Side-chain changes in a minibinder against the toxin HicA

The starting design is a helical minibinder of 69 residues that rests its first two helices against the bacterial toxin HicA. All structures here are models, and every statement about binding is a prediction computed from them, not a measurement.

Target sequence: MQYQYCMGKRDKLLAQMRTAPQNVTYDELFALCIDVFGQARQNAGSHAKFQTPWPGPRINIQKGSGGKAKQYQVGQVLAAIERMEGESP

Starting design: MSEENREFAESFVEQGVEEGNSVEVMAAFLRALPEYLREAVRAFIEYGEGLNEEARRYAEQIAALLAAQ

A model of the two together, with the target as the first chain:
């Protein structure tokens, strides 16, 4: 039972990305991208790029105003994760 | 067009050229996104600055593939 109350940070963050993407911080999004896509290809402290397993643009995330991620980048990451879930057995 | 949507469109085109993605792959990517982002790319092509001729031609081909739907 206690494991059900400890939903992963990933699940909670994904829900936030769906409902309030403007509140997602860059640091939260970066940590999620590391967990999902692996090591960043380009990381300069305020932006990073990640390789997806399919053809298409790399995931790019940038620190915006107030330490928040850019909303369209949150949306791009969410779409990529959903595609991975749809391709997962 | 909002500043954020313009930033999307500019980065989308630049990444496609830089990473060597085909126009077909990029068009398919845009079809999976909300319409306002597709419109941002089309507006950026028409009114955007800073694109060289190769990048502009690349972006126009993507837009043409979207319109062919």
């Amino acid at each position: 039972m206690q494991y059900q109350y400890c939903m992963g940070k990933r699940d909670k963050l994904l829900a936030q990305m769906r409902t309030a993407p403007q509140n997602v911080t860059y640091d939260e999004l970066f940590a999620l991208c590391i967990d999902v896509f692996g090591q960043a290809r380009q990381n300069a402290g305020s932006h990073a790029k990640f390789q997806t397993p399919w053809p298409g643009p790399r995931i790019n995330i940038q620190k915006g105003s107030g330490g928040k991620a850019k909303q369209y980048q949150v949306g791009q990451v969410l779409a990529a994760i959903e595609r991975m879930e749809g391709e997962s057995p | 067009m909002s500043e954020e949507n313009r930033e999307f469109a500019e980065s989308f085109v630049e990444q496609g050229v830089e990473e060597g993605n085909s126009v077909e792959v990029m068009a398919a990517f845009l079809r999976a996104l909300p319409e306002y982002l597709r419109e941002a790319v089309r507006a950026f092509i028409e009114y955007g600055e800073g694109l060289n001729e190769e990048a502009r031609r690349y972006a126009e081909q993507i837009a043409a593939l979207l319109a062919a739907q």

The binder's first helix begins beside a target helix. There, binder Glu4 hydrogen-bonds to the backbone of target Gln71 and lies against Tyr72, binder Glu7 forms a salt bridge with Lys70, and binder Phe8 covers Tyr72 and Gln76. Farther along, binder Gln15 and Glu19 hydrogen-bond to the backbone of target Arg58, and binder Glu18 pairs with Lys49. The binder's Asn21, in a loop, and Val25, Met26 and Phe29, on the second helix, gather around the target loop of Pro55, Gly56 and Pro57. Each design below is made from the best one so far, called the template, and compared with it.

On the matter of E4K with Q15H, predicted binding suffers. Both changes are in the first helix, where Glu4 and Gln15 hydrogen-bond to the target's backbone. Lysine brings a positive charge near target Lys70, and histidine may lack the flexibility that lets glutamine reach Arg58. The variant cannot be placed reliably on the target, so either explanation is only an inference.

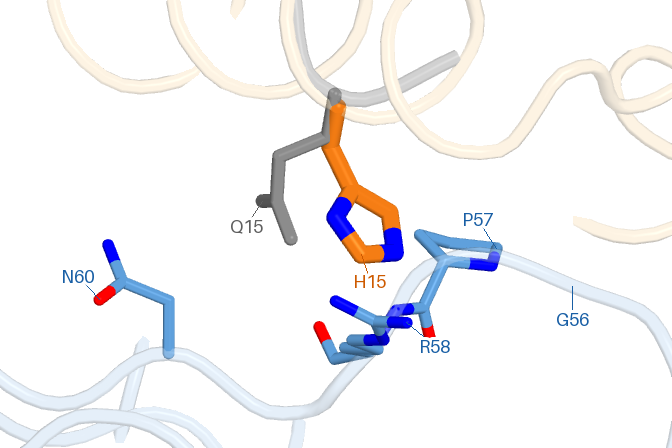
Q15H near target Pro57, Arg58 and Asn60, overlaid on the template's pose, with the old side chain gray, the new one orange and target residues blue. Dashes in these pictures mark polar contacts in a single prediction; only those that persist from model to model count as bonds in the text.

The binder bearing E4A and E19R is predicted to engage the target less tightly than the template does. Its position on HicA is uncertain. Alanine cannot make the side-chain hydrogen bond of Glu4, and an arginine at the far end of the first helix may be repelled by target Arg58. Neither change is kept.

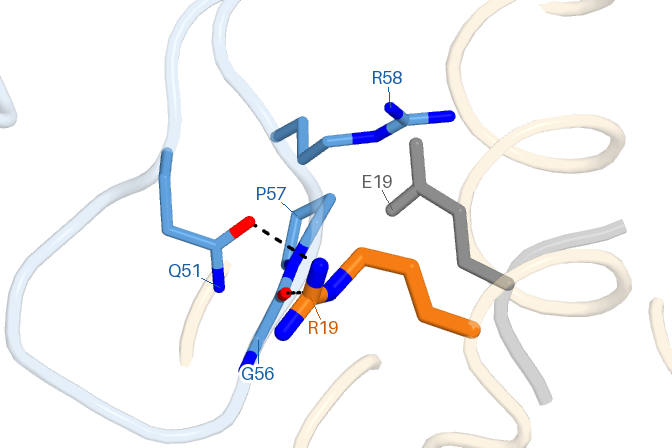
E19R beside target Gln51, Gly56, Pro57 and Arg58.

The effect of A28E on computed binding is about neutral. This position is on the second helix, and neither alanine nor glutamate keeps up a contact with the target in these models, so the added charge seems to have little to act on. The template is unchanged.

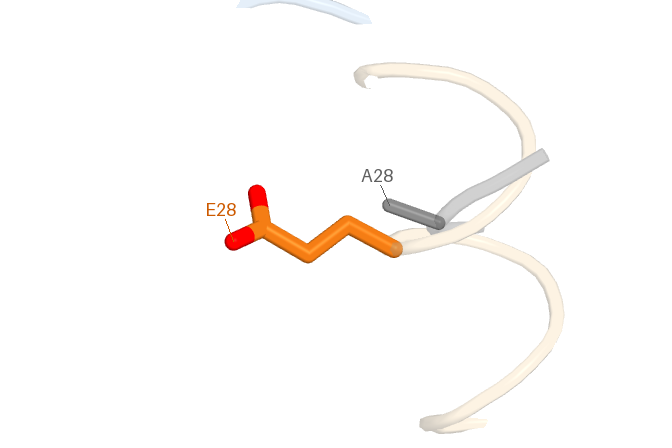
A28E, with no target residue near enough to draw.

Placing F8I and E19W in the binder is expected to weaken binding. Isoleucine removes the flat ring that lies on target Tyr72 and Gln76, while tryptophan puts a bulky, uncharged group where glutamate meets Arg58. Either could be costly, but the model settles on no dependable arrangement, and both are dropped.

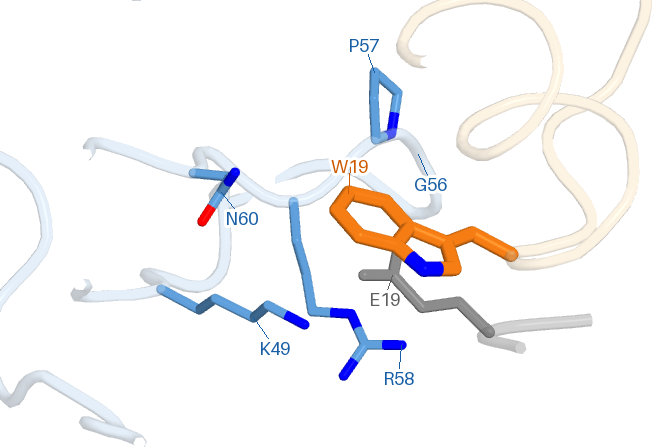
E19W with target Lys49, Pro57, Arg58 and Asn60.

Modeled binding by the V17L variant resembles that of the template. Position 17 of the first helix stays out of regular contact with HicA as either valine or leucine, and the slightly larger side chain appears to be tolerated. The starting design remains the template.

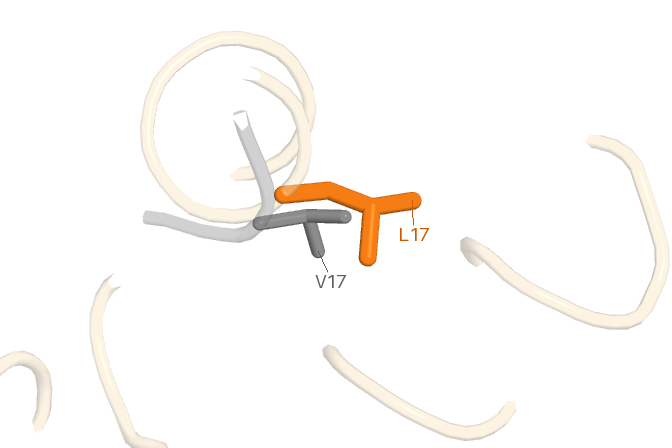
V17L, with no target residue close by.

With E49L, predicted binding is essentially unaffected. The change trades a charged side chain for a hydrophobic one on the third helix, where neither has a lasting partner on the target. Both residues suit a helix, which may be why the exchange matters so little, and the template stands.

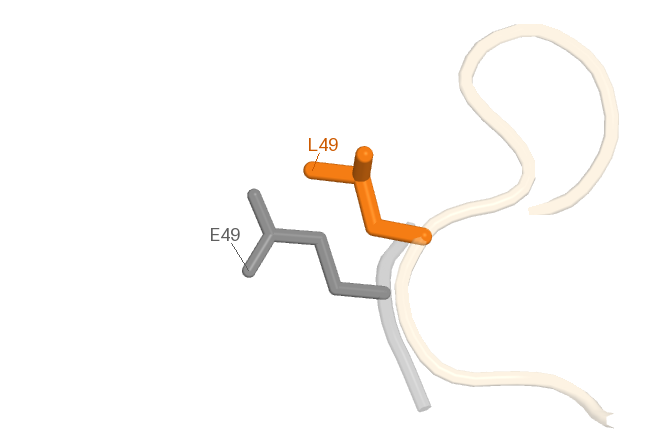
E49L, with the earlier binder overlaid on the new pose and no target residue in range.

The design carrying F8V and F29H is expected to hold the target about as tightly as the template does. Binder Val8 still reaches target Tyr72 but gives up Gln76, and binder His29 rests on Pro57 as the phenylalanine does. Binder Glu4 also loses its hydrogen bond to Gln71. Keeping a nonpolar group on the tyrosine and a ring on the proline may be enough here. Neither change is carried forward.

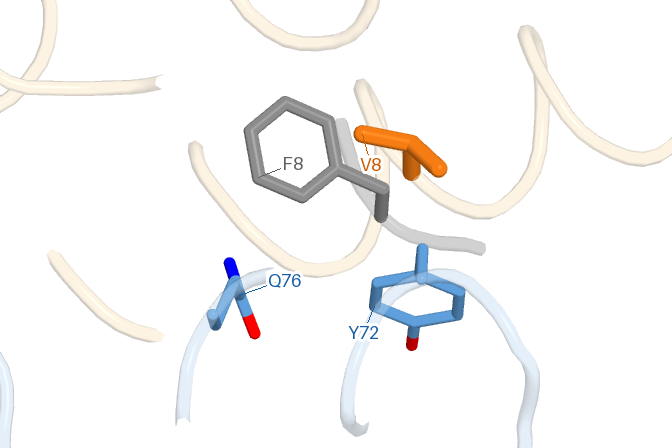
F8V next to target Tyr72 and Gln76.

The predicted effect of F12M on binding is strongly favorable. Phe12, in the middle of the first helix, has no stable contact with the target, and Met12 only grazes Gln76, so direct contact hardly explains the gain. The larger differences lie in the binder loop after the second helix: Pro34 now sits on target Gly75, and Tyr36 lies against target Pro21 and hydrogen-bonds to the backbone of Met17. Binder Glu19 meanwhile loses its hydrogen bond to Arg58. A plausible reading is that flexible methionine lets the binder settle in a way the rigid ring does not, bringing the loop onto the target. This design becomes the template.

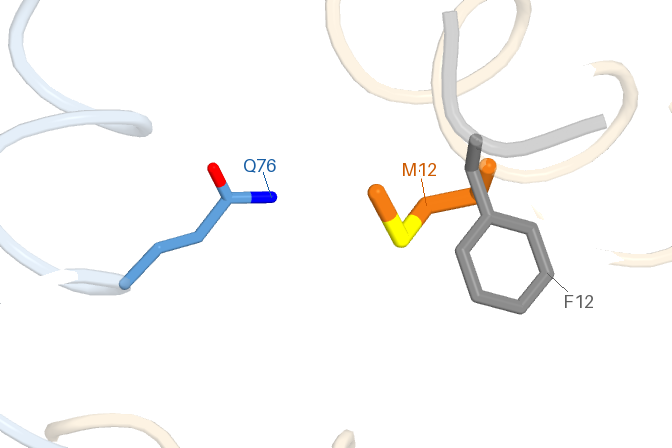
F12M and target Gln76.

Introducing F8M and P34H greatly weakens predicted binding. In the template, binder Phe8 lies on target Tyr72 and binder Pro34 on Gly75, whereas the variant has no trustworthy placement. Glycine leaves a shallow spot on a helix that a compact proline can fill, and histidine may fit it poorly. Since an earlier design tolerates losing the ring at position 8, suspicion leans toward P34H, though the pair cannot be separated. Both are discarded.

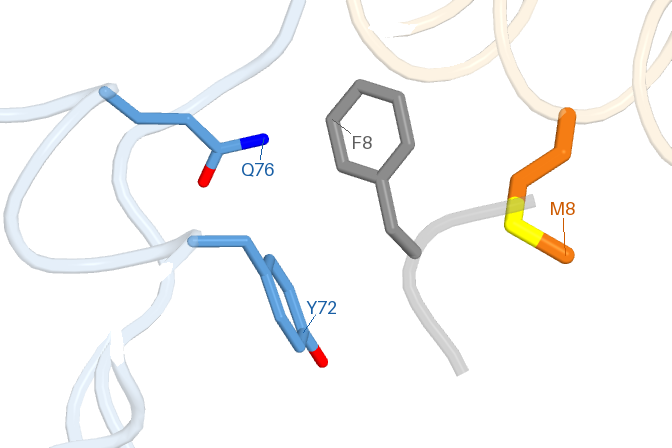
F8M overlaid on the template's pose, near target Tyr72 and Gln76.

Computed binding by the L33Y variant trails far behind that of the template. The tyrosine, in the loop after the second helix, still touches target Gln76 as leucine does, but its neighbors let go. Binder Phe29 leaves Gln76, Pro34 leaves Gly75, and Tyr36 loses its hydrogen bond to Met17. The larger ring probably props this part of the binder away from the target, so Leu33 stays.

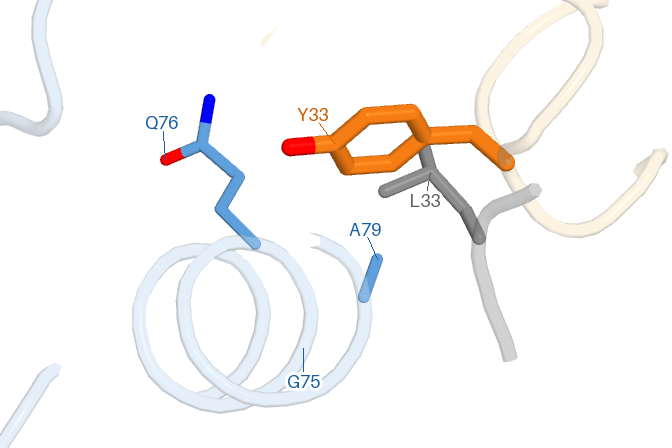
L33Y facing target Gly75, Gln76 and Ala79.

In the case of Y36E with L37D, predicted binding suffers badly. Binder Tyr36 spreads over target Pro21, Gln71 and Gly75 while bonding to the Met17 backbone, and binder Leu37 covers Tyr72 and Gly75. Acidic side chains offer much less nonpolar surface and are costly to remove from water, which may be why no convincing complex emerges. The template keeps its loop.

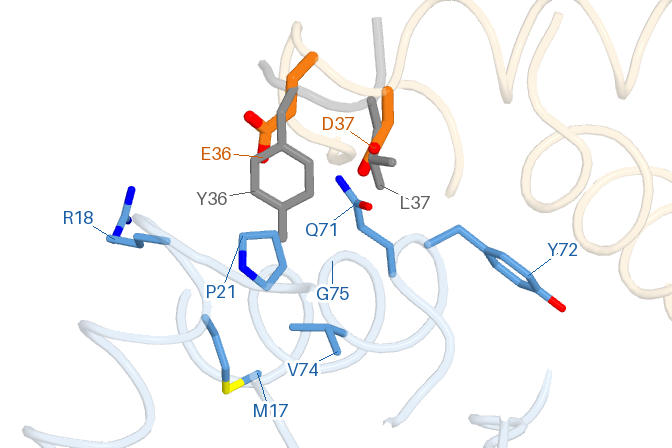
Y36E and L37D among target Met17, Pro21, Gln71, Tyr72 and Gly75.

The binder bearing M26V and F29K is modeled as engaging the target far less tightly than the template does. Both original residues reach from the second helix to target Pro57, and Phe29 also meets Gln76. Valine is shorter than methionine and less suited to a helix, and lysine replaces a ring with a charged chain. The pair likely undoes the nonpolar seat for Pro57, although the variant's placement is too uncertain to show it. Neither is adopted.

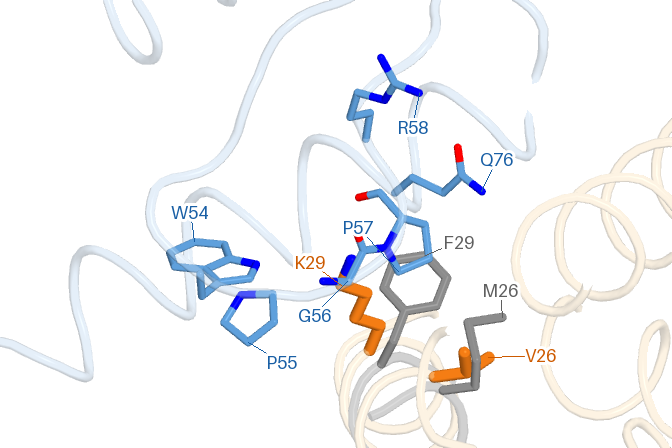
M26V and F29K overlaid on the template's pose, with target Trp54 through Arg58 and Gln76.

The effect of P34Q on expected binding is severely detrimental. Binder Pro34 normally fits against target Gly75, and with glutamine there the model finds no clear way to dock. Proline both restrains the loop and presents a small nonpolar ring, and a flexible, polar side chain presumably does neither job. Because this change is made alone, it ties the loss to position 34, and the proline is retained.

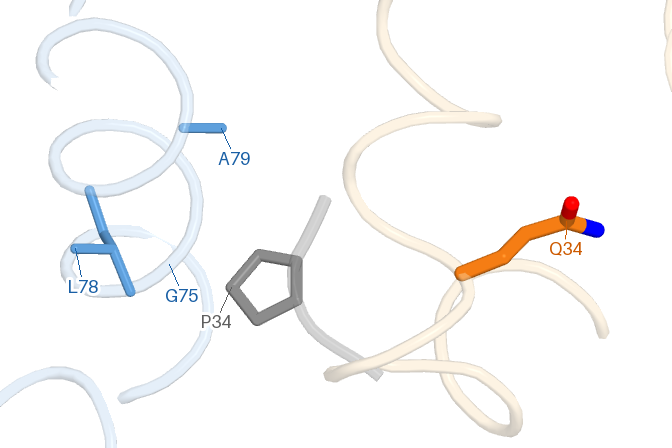
P34Q overlaid on the template's pose, beside target Gly75, Leu78 and Ala79.

Together, V17L and G50S in the binder strengthen predicted binding. Neither position, on the first and third helices respectively, has a persistent target contact before or after, so the contacts do not explain the result. Leucine favors a helix more than valine does, and serine more than glycine, so a steadier fold is one possibility. V17L alone is neutral in the starting design, but that is a different background, and G50S is not tested alone. Both changes enter the template.

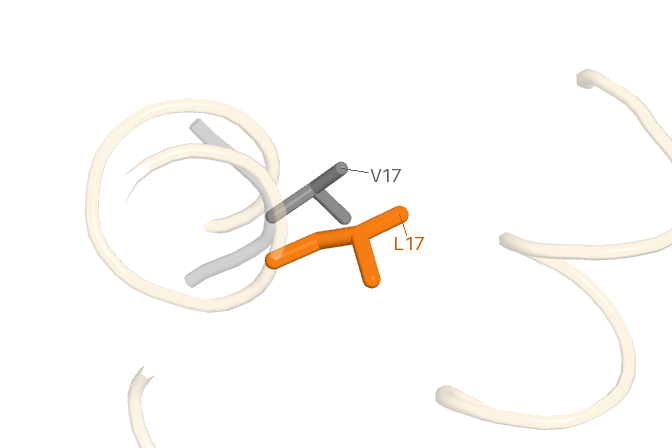
V17L, without any target residue near enough to show.

Predicted binding by the variant with A28E and I45V falls far below that of the template. Neither site, on the second and third helices, holds a contact with the target, yet the interface shifts. Binder Glu19 regains its hydrogen bond and packing with Arg58, while Met12 comes off target Pro57, Pro34 comes off Gly75, and Tyr36 loses its bond to Met17. Given that A28E is neutral earlier, the smaller valine may be disturbing the binder's internal packing, but this design does not isolate it. The template stays as it is.

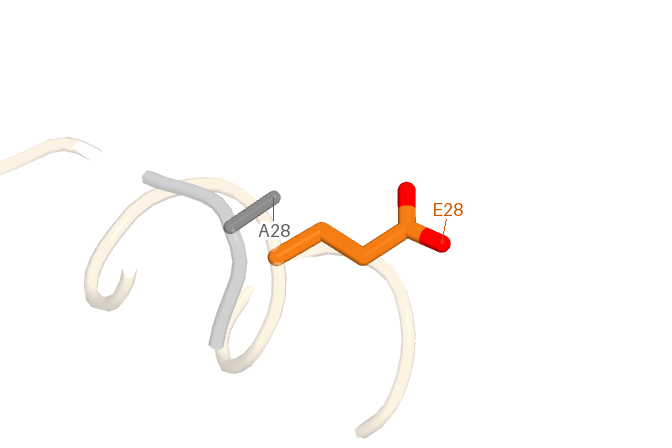
A28E, with no target residue within drawing distance.

As for E4S, E19L and P34R together, computed binding suffers heavily. Binder Glu4 only brushes target Gln71 and Tyr72 in the template, so serine may cost little. Leucine, however, cannot keep the salt bridge from position 19 to Arg58, and arginine puts a long, charged chain where proline fits against Gly75. No reliable complex is available to inspect, but the result agrees with that of P34Q. All three changes are dropped.

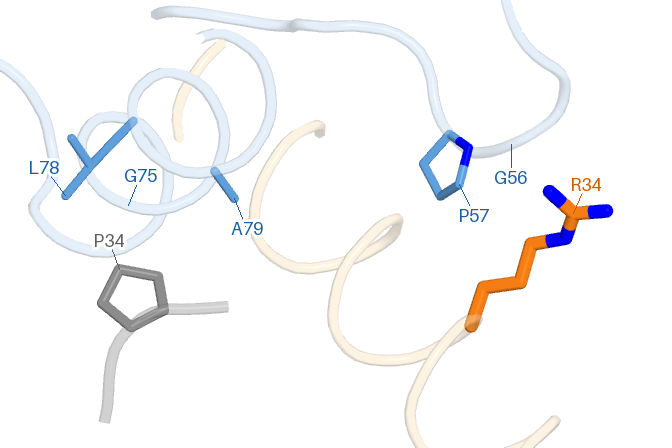
P34R overlaid on the template's pose, with target Pro57, Gly75, Leu78 and Ala79.

The binder bearing E4L, A28E and E49L is predicted to engage the target more tightly than the template does. Binder Leu4 lies against target Gln71 and Tyr72, which the glutamate scarcely reaches, and a nonpolar side chain plausibly suits the tyrosine ring better. Binder Glu28 now forms a salt bridge with target Arg83, unlike in the earlier designs that carry it, while Leu49 stays off the interface. Elsewhere, binder Ser11, Gln15 and Glu19 gain hydrogen bonds to Tyr72, Asn60 and the Arg58 backbone respectively, and Tyr36 loses its bond to Met17. No one change can be credited, and all three are kept.

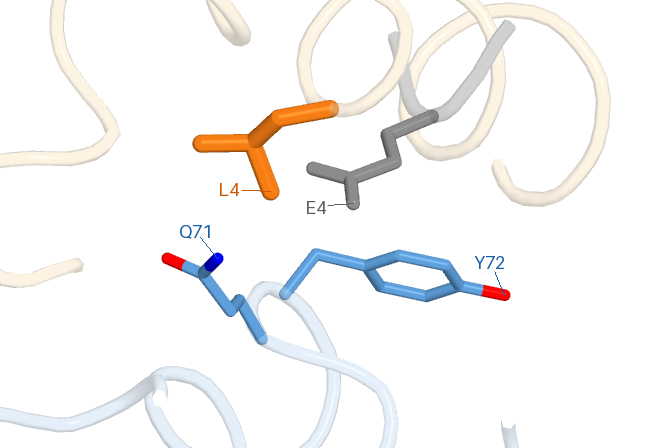
E4L against target Gln71 and Tyr72.

This last design is the best overall. It carries E4L, F12M, V17L, A28E, E49L and G50S, and is predicted to bind far better than the starting design, with a confidently modeled interface.

Final design: MSELNREFAESMVEQGLEEGNSVEVMAEFLRALPEYLREAVRAFIEYGLSLNEEARRYAEQIAALLAAQ

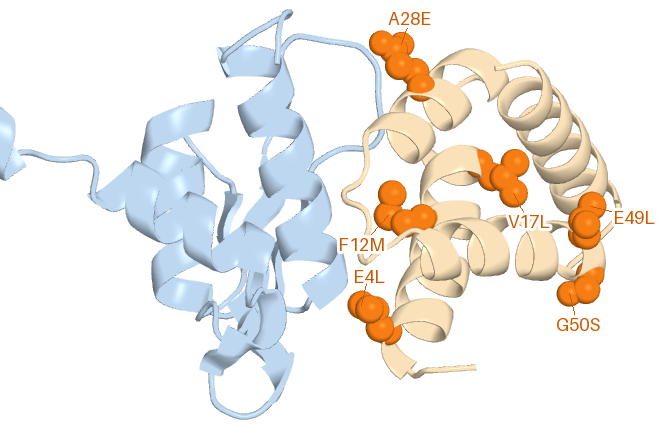
The whole final complex, with HicA pale blue, the binder pale orange and the side chains that differ from the start as orange spheres.

The predictions favor a binder that covers two patches of HicA with largely nonpolar side chains. On the target helix around Tyr72 and Gly75, these are binder Leu4, Phe8 and Leu37, a compact Pro34, and an aromatic Tyr36 that also hydrogen-bonds to the backbone of Gln71 and Gly75. On the target loop around Pro57, they are binder Val25, Met26 and a ring at position 29. Methionine is favored over phenylalanine at position 12, where it ends up touching both patches. Around the edges, the best model has acidic binder residues at 7, 19 and 28 facing target Lys70, Arg58 and Arg83, with polar Ser11 and Gln15 supplying hydrogen bonds.

The predictions argue most directly against replacing Pro34 or enlarging Leu33 to tyrosine. With less certainty, since the changes come in combination, they disfavor acids at 36 and 37, loss of the nonpolar pair at 26 and 29, and positive or hydrophobic residues at 19. Changes away from the interface also deserve care, as the favored designs keep the binder's Pro34 loop seated on target Gly75.